# Case study: a minibinder against an actinomycete dehydratase

The target is a dehydratase from Actinomycetes.

Target sequence: MSEQRIIQQRGLYLDEIEVGAVYRHAPGRTVTEADNVGFTTLTMNTQSLHLDAHWAAQQPFGRPLVNSMLTLSTLVGASVAQLTQGTIVANLGFEAVSFPHPLFHGDTLYSESEILDTRPSGSRPGQGIARIRHRGRNQEGTVVAECVRSVMLWVSEEAHRSGTAEGTSGGSA

Starting design (the first template): SEAEKKAKGDEIYKVLRDLSMAELRQLDQEHAALLAKASGEQQEAIRAEYRAKGRAVYDKFTGYYLQVAAKYGPPDSDQ

All structures and effects described here were computed from modelled interfaces, not measured by experiment, so whether any of these designs really binds is unknown.

## 1. T62N

The first edit replaced Thr62, in the binder's second helix, with asparagine. In the template, Thr62 lay against the target's Pro125, in a loop.

The edit left predicted affinity about where it was, and the starting design remained the template. Asn62 kept the contact with Pro125, while the binder's Asp78 gained hydrogen bonds to the backbone of the target's Gly122 and Ser123. The likely reason for so small an effect is that one small polar side chain had replaced another.

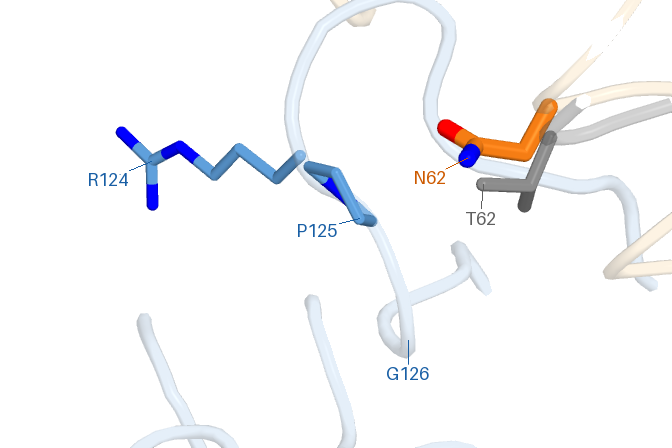
Close-up of T62N, with the old side chain in gray, the new one in orange and the target's Arg124, Pro125 and Gly126 in blue. In every panel, a dashed line is a polar contact in that particular model; the text counts only contacts that most of the models share.

## 2. R51L

This edit changed Arg51, in helix 2, to leucine. The arginine rested on two acidic residues of the target, Asp15 and Glu16.

The calculation disfavored the edit, and the starting design stayed the template. The new side chain could not be placed reliably, so its contacts are unknown. Leucine has no charge to offer two acids, which probably accounts for the loss.

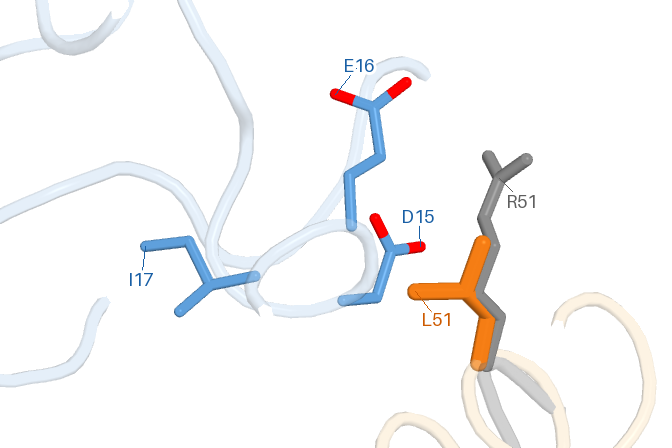
R51L laid onto the pose of the earlier design, near the target's Asp15, Glu16 and Ile17.

## 3. R51T

The same arginine was next changed to threonine, again in the starting design. The contacts at stake were the same: the target's Asp15 and Glu16.

Computed binding went down, and the template did not change. Threonine's position was also uncertain in the model. It is polar, as leucine is not, but it is short and uncharged. That both replacements fared worse suggests that the positive charge of Arg51 matters beside these acids.

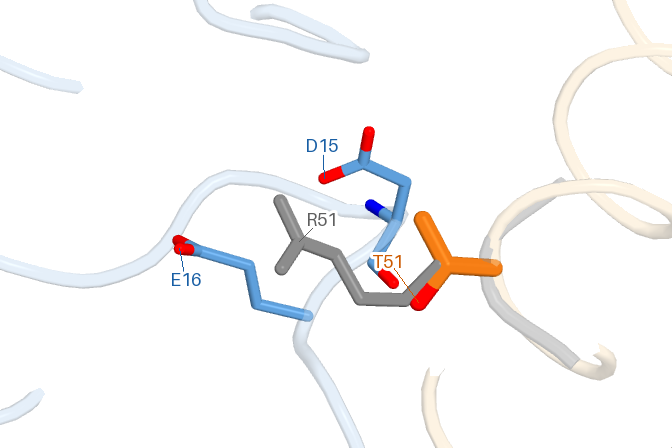
R51T laid onto the pose of the earlier design, near the target's Asp15 and Glu16.

## 4. R17K + Y58H

Two edits were made together. Arg17, in helix 1, lay along the target's Arg119 despite their like charges. Tyr58, in helix 2, touched the target's Leu14, Arg119, Pro120 and Val155 and formed a hydrogen bond to Thr118.

The pair was predicted to diminish binding, so the starting design was kept. Neither new side chain had a dependable position, and the two effects cannot be separated. One plausible contribution is that histidine, smaller and more polar than tyrosine, filled the mostly apolar site around Tyr58 less well.

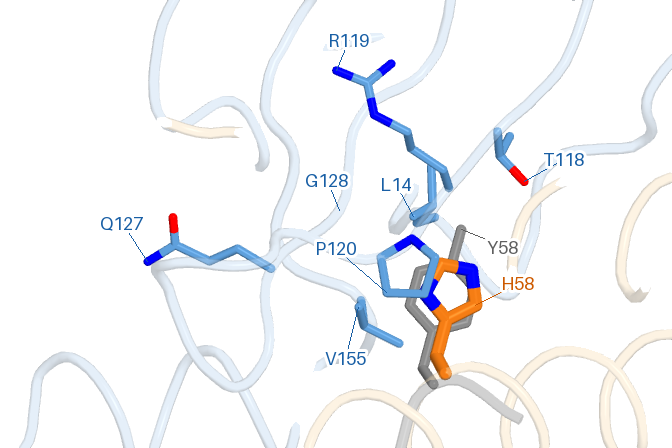
Close-up of Y58H, with the target's Leu14, Thr118, Arg119, Pro120, Gln127, Gly128 and Val155.

## 5. G54R + T62H

Both edits fell in helix 2 of the starting design. Gly54 had no steady contact with the target, and Thr62 touched Pro125.

Together they were strongly favored by the calculation, and this design became the new template. Arg54 formed hydrogen bonds to the backbone of the target's Leu14 and to Thr118, and lay against Asp15. His62 kept the contact with Pro125. Elsewhere, the binder's Tyr50 gained a hydrogen bond to the backbone of Ile17, and Asp78 gained contacts with Ser121 and Gly122. A long, positively charged side chain beside an acid is a likely source of some of the gain, but the pair alone does not show how much each edit gave.

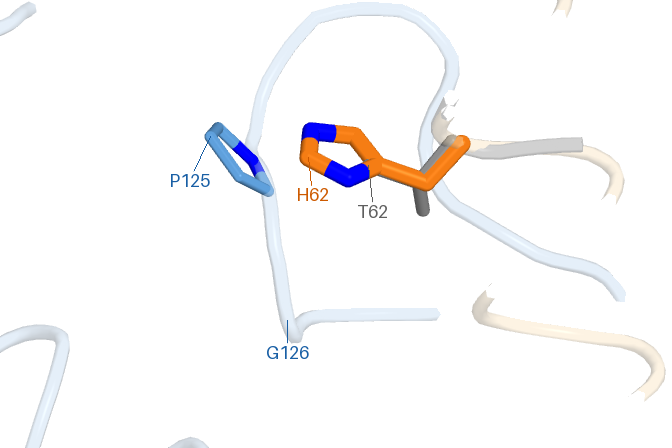
Close-up of T62H, with the target's Pro125 and Gly126.

## 6. L66K

Leu66, further along helix 2, was changed to lysine in the template carrying Arg54 and His62. The leucine made no steady contact with the target.

The edit was predicted to boost binding, and Lys66 was carried forward. Yet the lysine made no steady contact either, so the modelled interface does not explain the improvement.

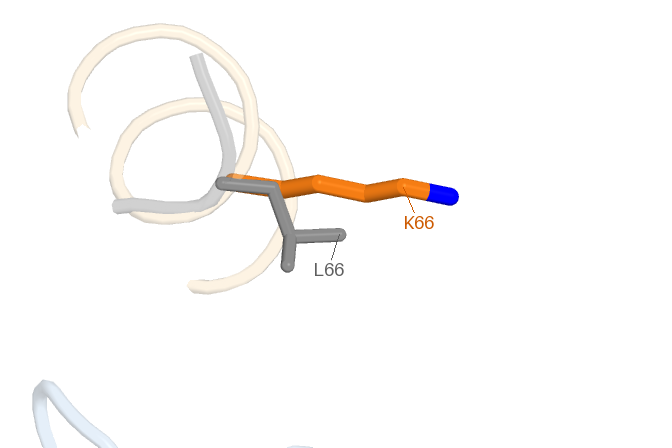
Close-up of L66K, where no target residue is close enough to be drawn.

## 7. S20P

Here Ser20, in helix 1, became proline. The serine sat against the target's Pro120.

Predicted affinity decreased sharply, and the template with Lys66 was retained. Pro20 still touched Pro120, and the binder's His31 even gained a hydrogen bond to the target's Glu18, although Pro75 lost its contact with Gly122. The contacts hardly account for so large a drop. Proline fits poorly within most helices, so strain in the binder itself is a reasonable suspicion.

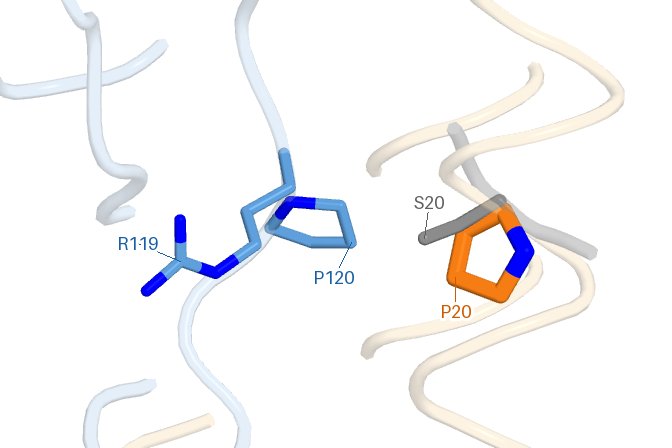
Close-up of S20P, with the target's Arg119 and Pro120.

## 8. Y50H + Y65T

Two tyrosines of helix 2 were edited at once. Tyr50 formed a hydrogen bond to the backbone of the target's Ile17, and Tyr65 lay on Gly122.

The calculation disfavored this design, and the template stood. His50 made only marginal contact with Ile17. Thr65 still reached Gly122, but the binder's His62 lost its contact with Pro120 and its hydrogen bonds to the backbone of Ser121 and Gly126. The loss of two large aromatic side chains may be to blame, though the share of each is unknown.

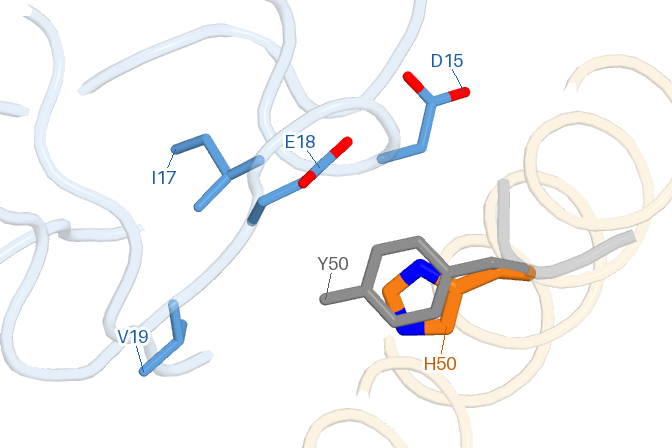
Close-up of Y50H, with the target's Asp15, Ile17, Glu18 and Val19.

## 9. H31R

His31, in helix 1, was replaced with arginine. In the template it made only slight contact with the target's Glu18.

Computed binding went up, and Arg31 joined Arg54, His62 and Lys66 in the new template. The arginine lay against Glu18 and formed a hydrogen bond to the backbone of Ile17. Its longer reach and its positive charge beside an acid probably explain the gain.

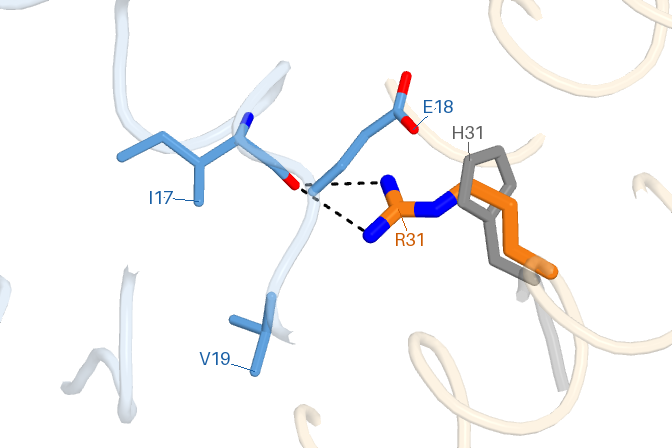
Close-up of H31R, with the target's Ile17, Glu18 and Val19.

## 10. L24W

Leu24, in helix 1, was changed to tryptophan. The leucine only grazed the target's Thr118, Arg119 and Pro120.

The edit was predicted to diminish binding severely, and the template was unchanged. The model gave no trustworthy position for the tryptophan. Its bulk is the likeliest problem, since the side chain is much larger than the one it replaced.

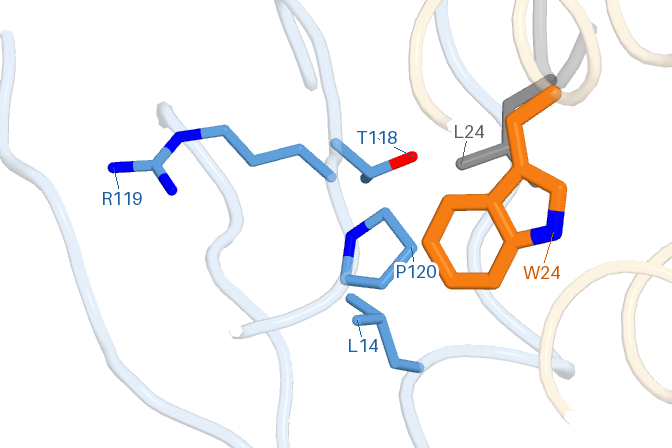
Close-up of L24W, with the target's Leu14, Thr118, Arg119 and Pro120.

## 11. P75I

Pro75, in the loop after helix 2, became isoleucine. The proline touched the target's Gly122 and Ser123.

Predicted affinity was essentially unaltered, and Pro75 was kept. Ile75 held on to Gly122 but not Ser123. Around it, the binder's Tyr13 gained contact with Gly122, and Tyr65 with Pro120 and Ser121, while Arg17 moved away from the like charge of Arg119. Exchanging one apolar side chain for another may simply have cost little here.

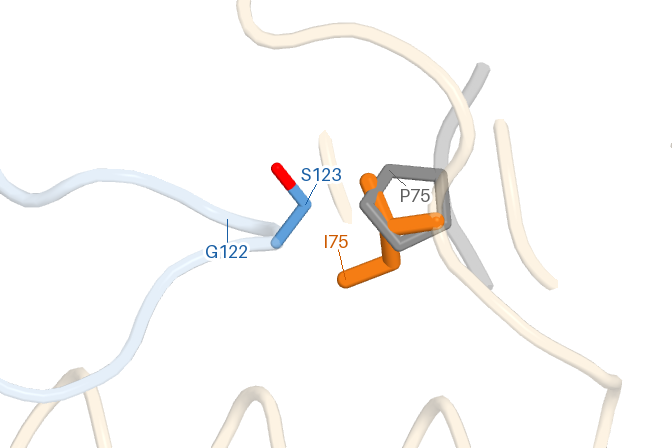
Close-up of P75I, with the target's Gly122 and Ser123.

## 12. Y65M + Q79E

This design combined an edit in helix 2 with one at the binder's last residue. Tyr65 lay on the target's Gly122, while the backbone of Gln79 formed a hydrogen bond to Arg119.

The calculation scarcely distinguished the pair from the template, which was kept. Met65 touched both Pro120 and Gly122, Glu79 had only a faint contact with Arg119, and Asp78 gained a hydrogen bond to the backbone of Ser123. Methionine is large and apolar, which may be why it could stand in for tyrosine, but an offsetting effect from Glu79 cannot be excluded.

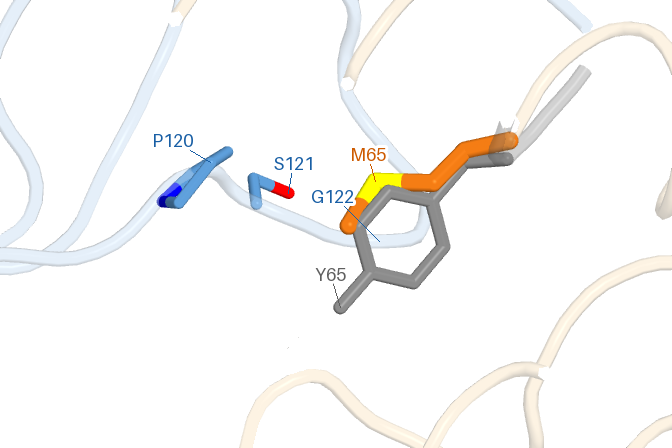
Close-up of Y65M, with the target's Pro120, Ser121 and Gly122.

## 13. R47K

Arg47, in helix 2, was changed to lysine. The arginine formed a salt bridge with the target's Glu18.

Computed binding stayed about level, and the template kept its arginine. In the model, Lys47 made only slight contact with Glu18 in place of the salt bridge. It preserved the positive charge near the acid, however, which may be why the change was tolerated.

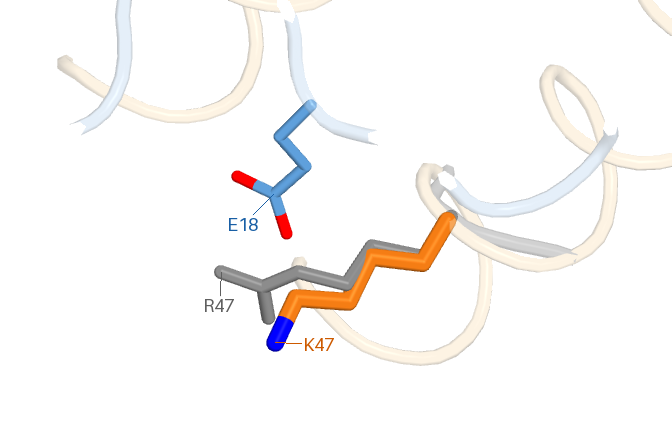
Close-up of R47K, with the target's Glu18.

## 14. R31E + R47A

Two arginines facing the target's Glu18 were replaced together. Arg31 touched Glu18 and formed a hydrogen bond to the backbone of Ile17, and Arg47 formed a salt bridge with Glu18.

The design was heavily disfavored by the calculation, and the template remained. Glu31 now placed a like charge near Glu18, and Ala47 had no steady contact. Arg54 also exchanged its hydrogen bonds to Leu14 and Thr118 for one to the backbone of Asp15. Removing two positive charges beside an acid, and adding a negative one, is the probable cause, though the edits' shares remain unknown.

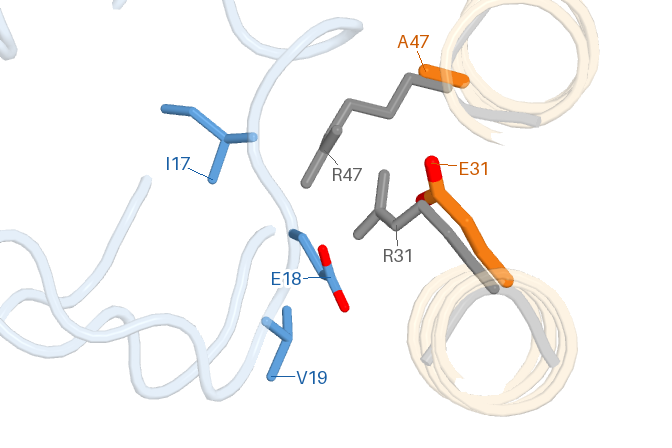
Close-up of R31E + R47A, with the target's Ile17, Glu18 and Val19.

## 15. Y65N

Tyr65 was edited alone this time, to asparagine. Its contact in the template was with the target's Gly122.

Predicted affinity decreased, and the tyrosine was retained. Asn65 still touched Gly122, but His62 lost its contact with Pro120 and its hydrogen bonds to the backbone of Ser121 and Gly126, the same losses seen with Y50H + Y65T. A small polar side chain seems a poor substitute for a large aromatic one here.

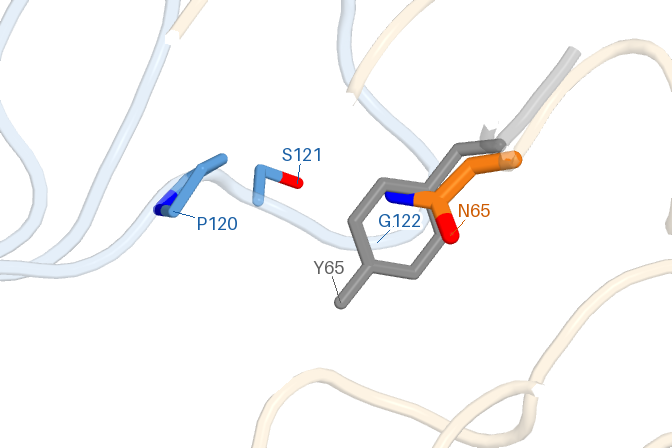
Close-up of Y65N, with the target's Pro120, Ser121 and Gly122.

## 16. R17D + P75Q

One edit lay in helix 1 and the other in the loop after helix 2. Arg17 rested along the target's Arg119, and Pro75 touched Gly122 and Ser123.

Together they were predicted to diminish binding, so neither was carried forward. Gln75 formed a hydrogen bond to the backbone of Gly122, and Tyr65 gained contact with Pro120, but Asp17 had no steady contact. Although aspartate's charge is opposite to that of Arg119, it is much shorter than arginine, and the lost packing may have outweighed any benefit. The pair does not settle which edit did the harm.

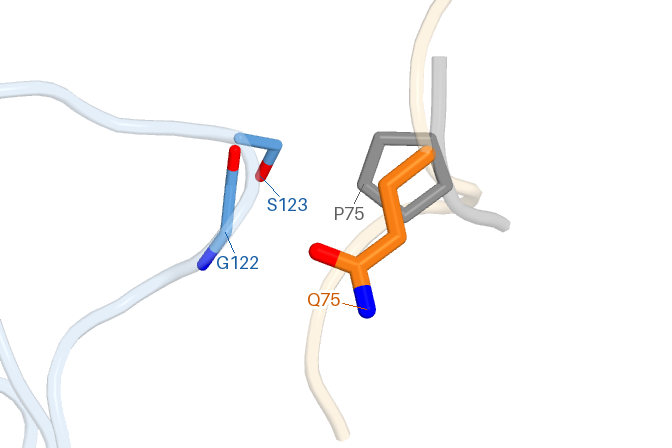
Close-up of P75Q, with the target's Gly122 and Ser123.

## 17. R54L

Arg54, in helix 2, was changed to leucine. It lay against the target's Asp15 and formed hydrogen bonds to Thr118 and the backbone of Leu14.

Computed binding went down, and the template kept Arg54. Leu54 still touched Asp15 but made neither hydrogen bond, and the neighboring Arg51 lost its salt bridge with Asp15 and its contact with Glu16. An apolar side chain cannot replace these polar interactions. Tested alone, this edit supports a favorable role for Arg54, while the share of His62 in the earlier gain remains open.

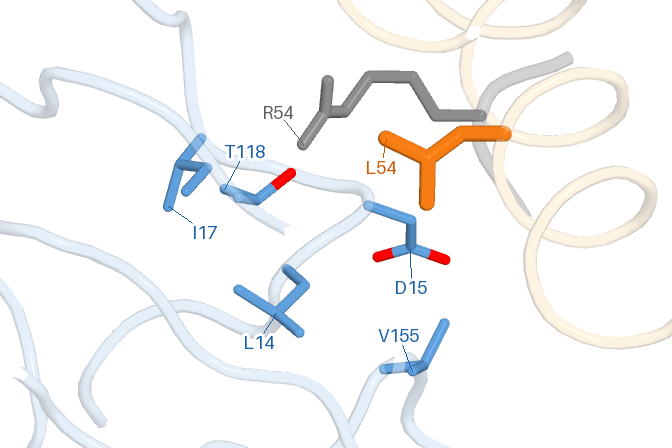
Close-up of R54L, with the target's Leu14, Asp15, Ile17, Thr118 and Val155.

## The best design

The best design was the template reached with H31R. It carried G54R, T62H, L66K and H31R, and its predicted affinity was far above that of the starting design.

Final design: SEAEKKAKGDEIYKVLRDLSMAELRQLDQERAALLAKASGEQQEAIRAEYRAKRRAVYDKFHGYYKQVAAKYGPPDSDQ

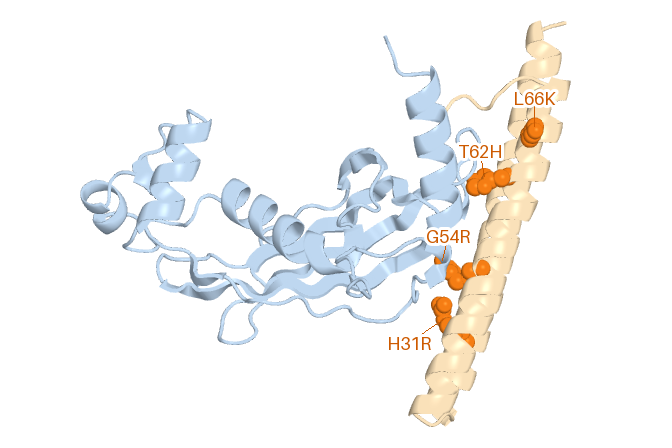
The whole final complex, with the target in pale blue, the binder in pale orange and the side chains that differ from the start as orange spheres.

## What this target wants from a binder

The predictions favor positive charge opposite the target's acidic stretch, Asp15, Glu16 and Glu18. Arginine suits binder positions 31, 51 and 54. At 47 lysine did about as well, while losing the charges at 31 and 47 together, with an acid added at 31, was very costly. Arg55, which forms a salt bridge with Asp15, fits the pattern but was never varied.

Around the target's Thr118, Pro120 and Gly122, larger side chains appear to serve better. Position 65 favors tyrosine, perhaps methionine, over small polar residues. Tyr58 has many contacts and is best kept, although its only edit was paired with another. His62 touches several residues from Pro120 to Gln127, but its own contribution was never isolated. Arg17 also seems worth keeping, with the same reservation, since both of its edits came in pairs.

Position 75 accepts proline or isoleucine; glutamine there was tried only alongside R17D. The predictions advise against proline at position 20 and tryptophan at position 24, both in helix 1. Lysine at 66 is favored for reasons the contacts do not reveal, a reminder that a model's preference is not always an explanation.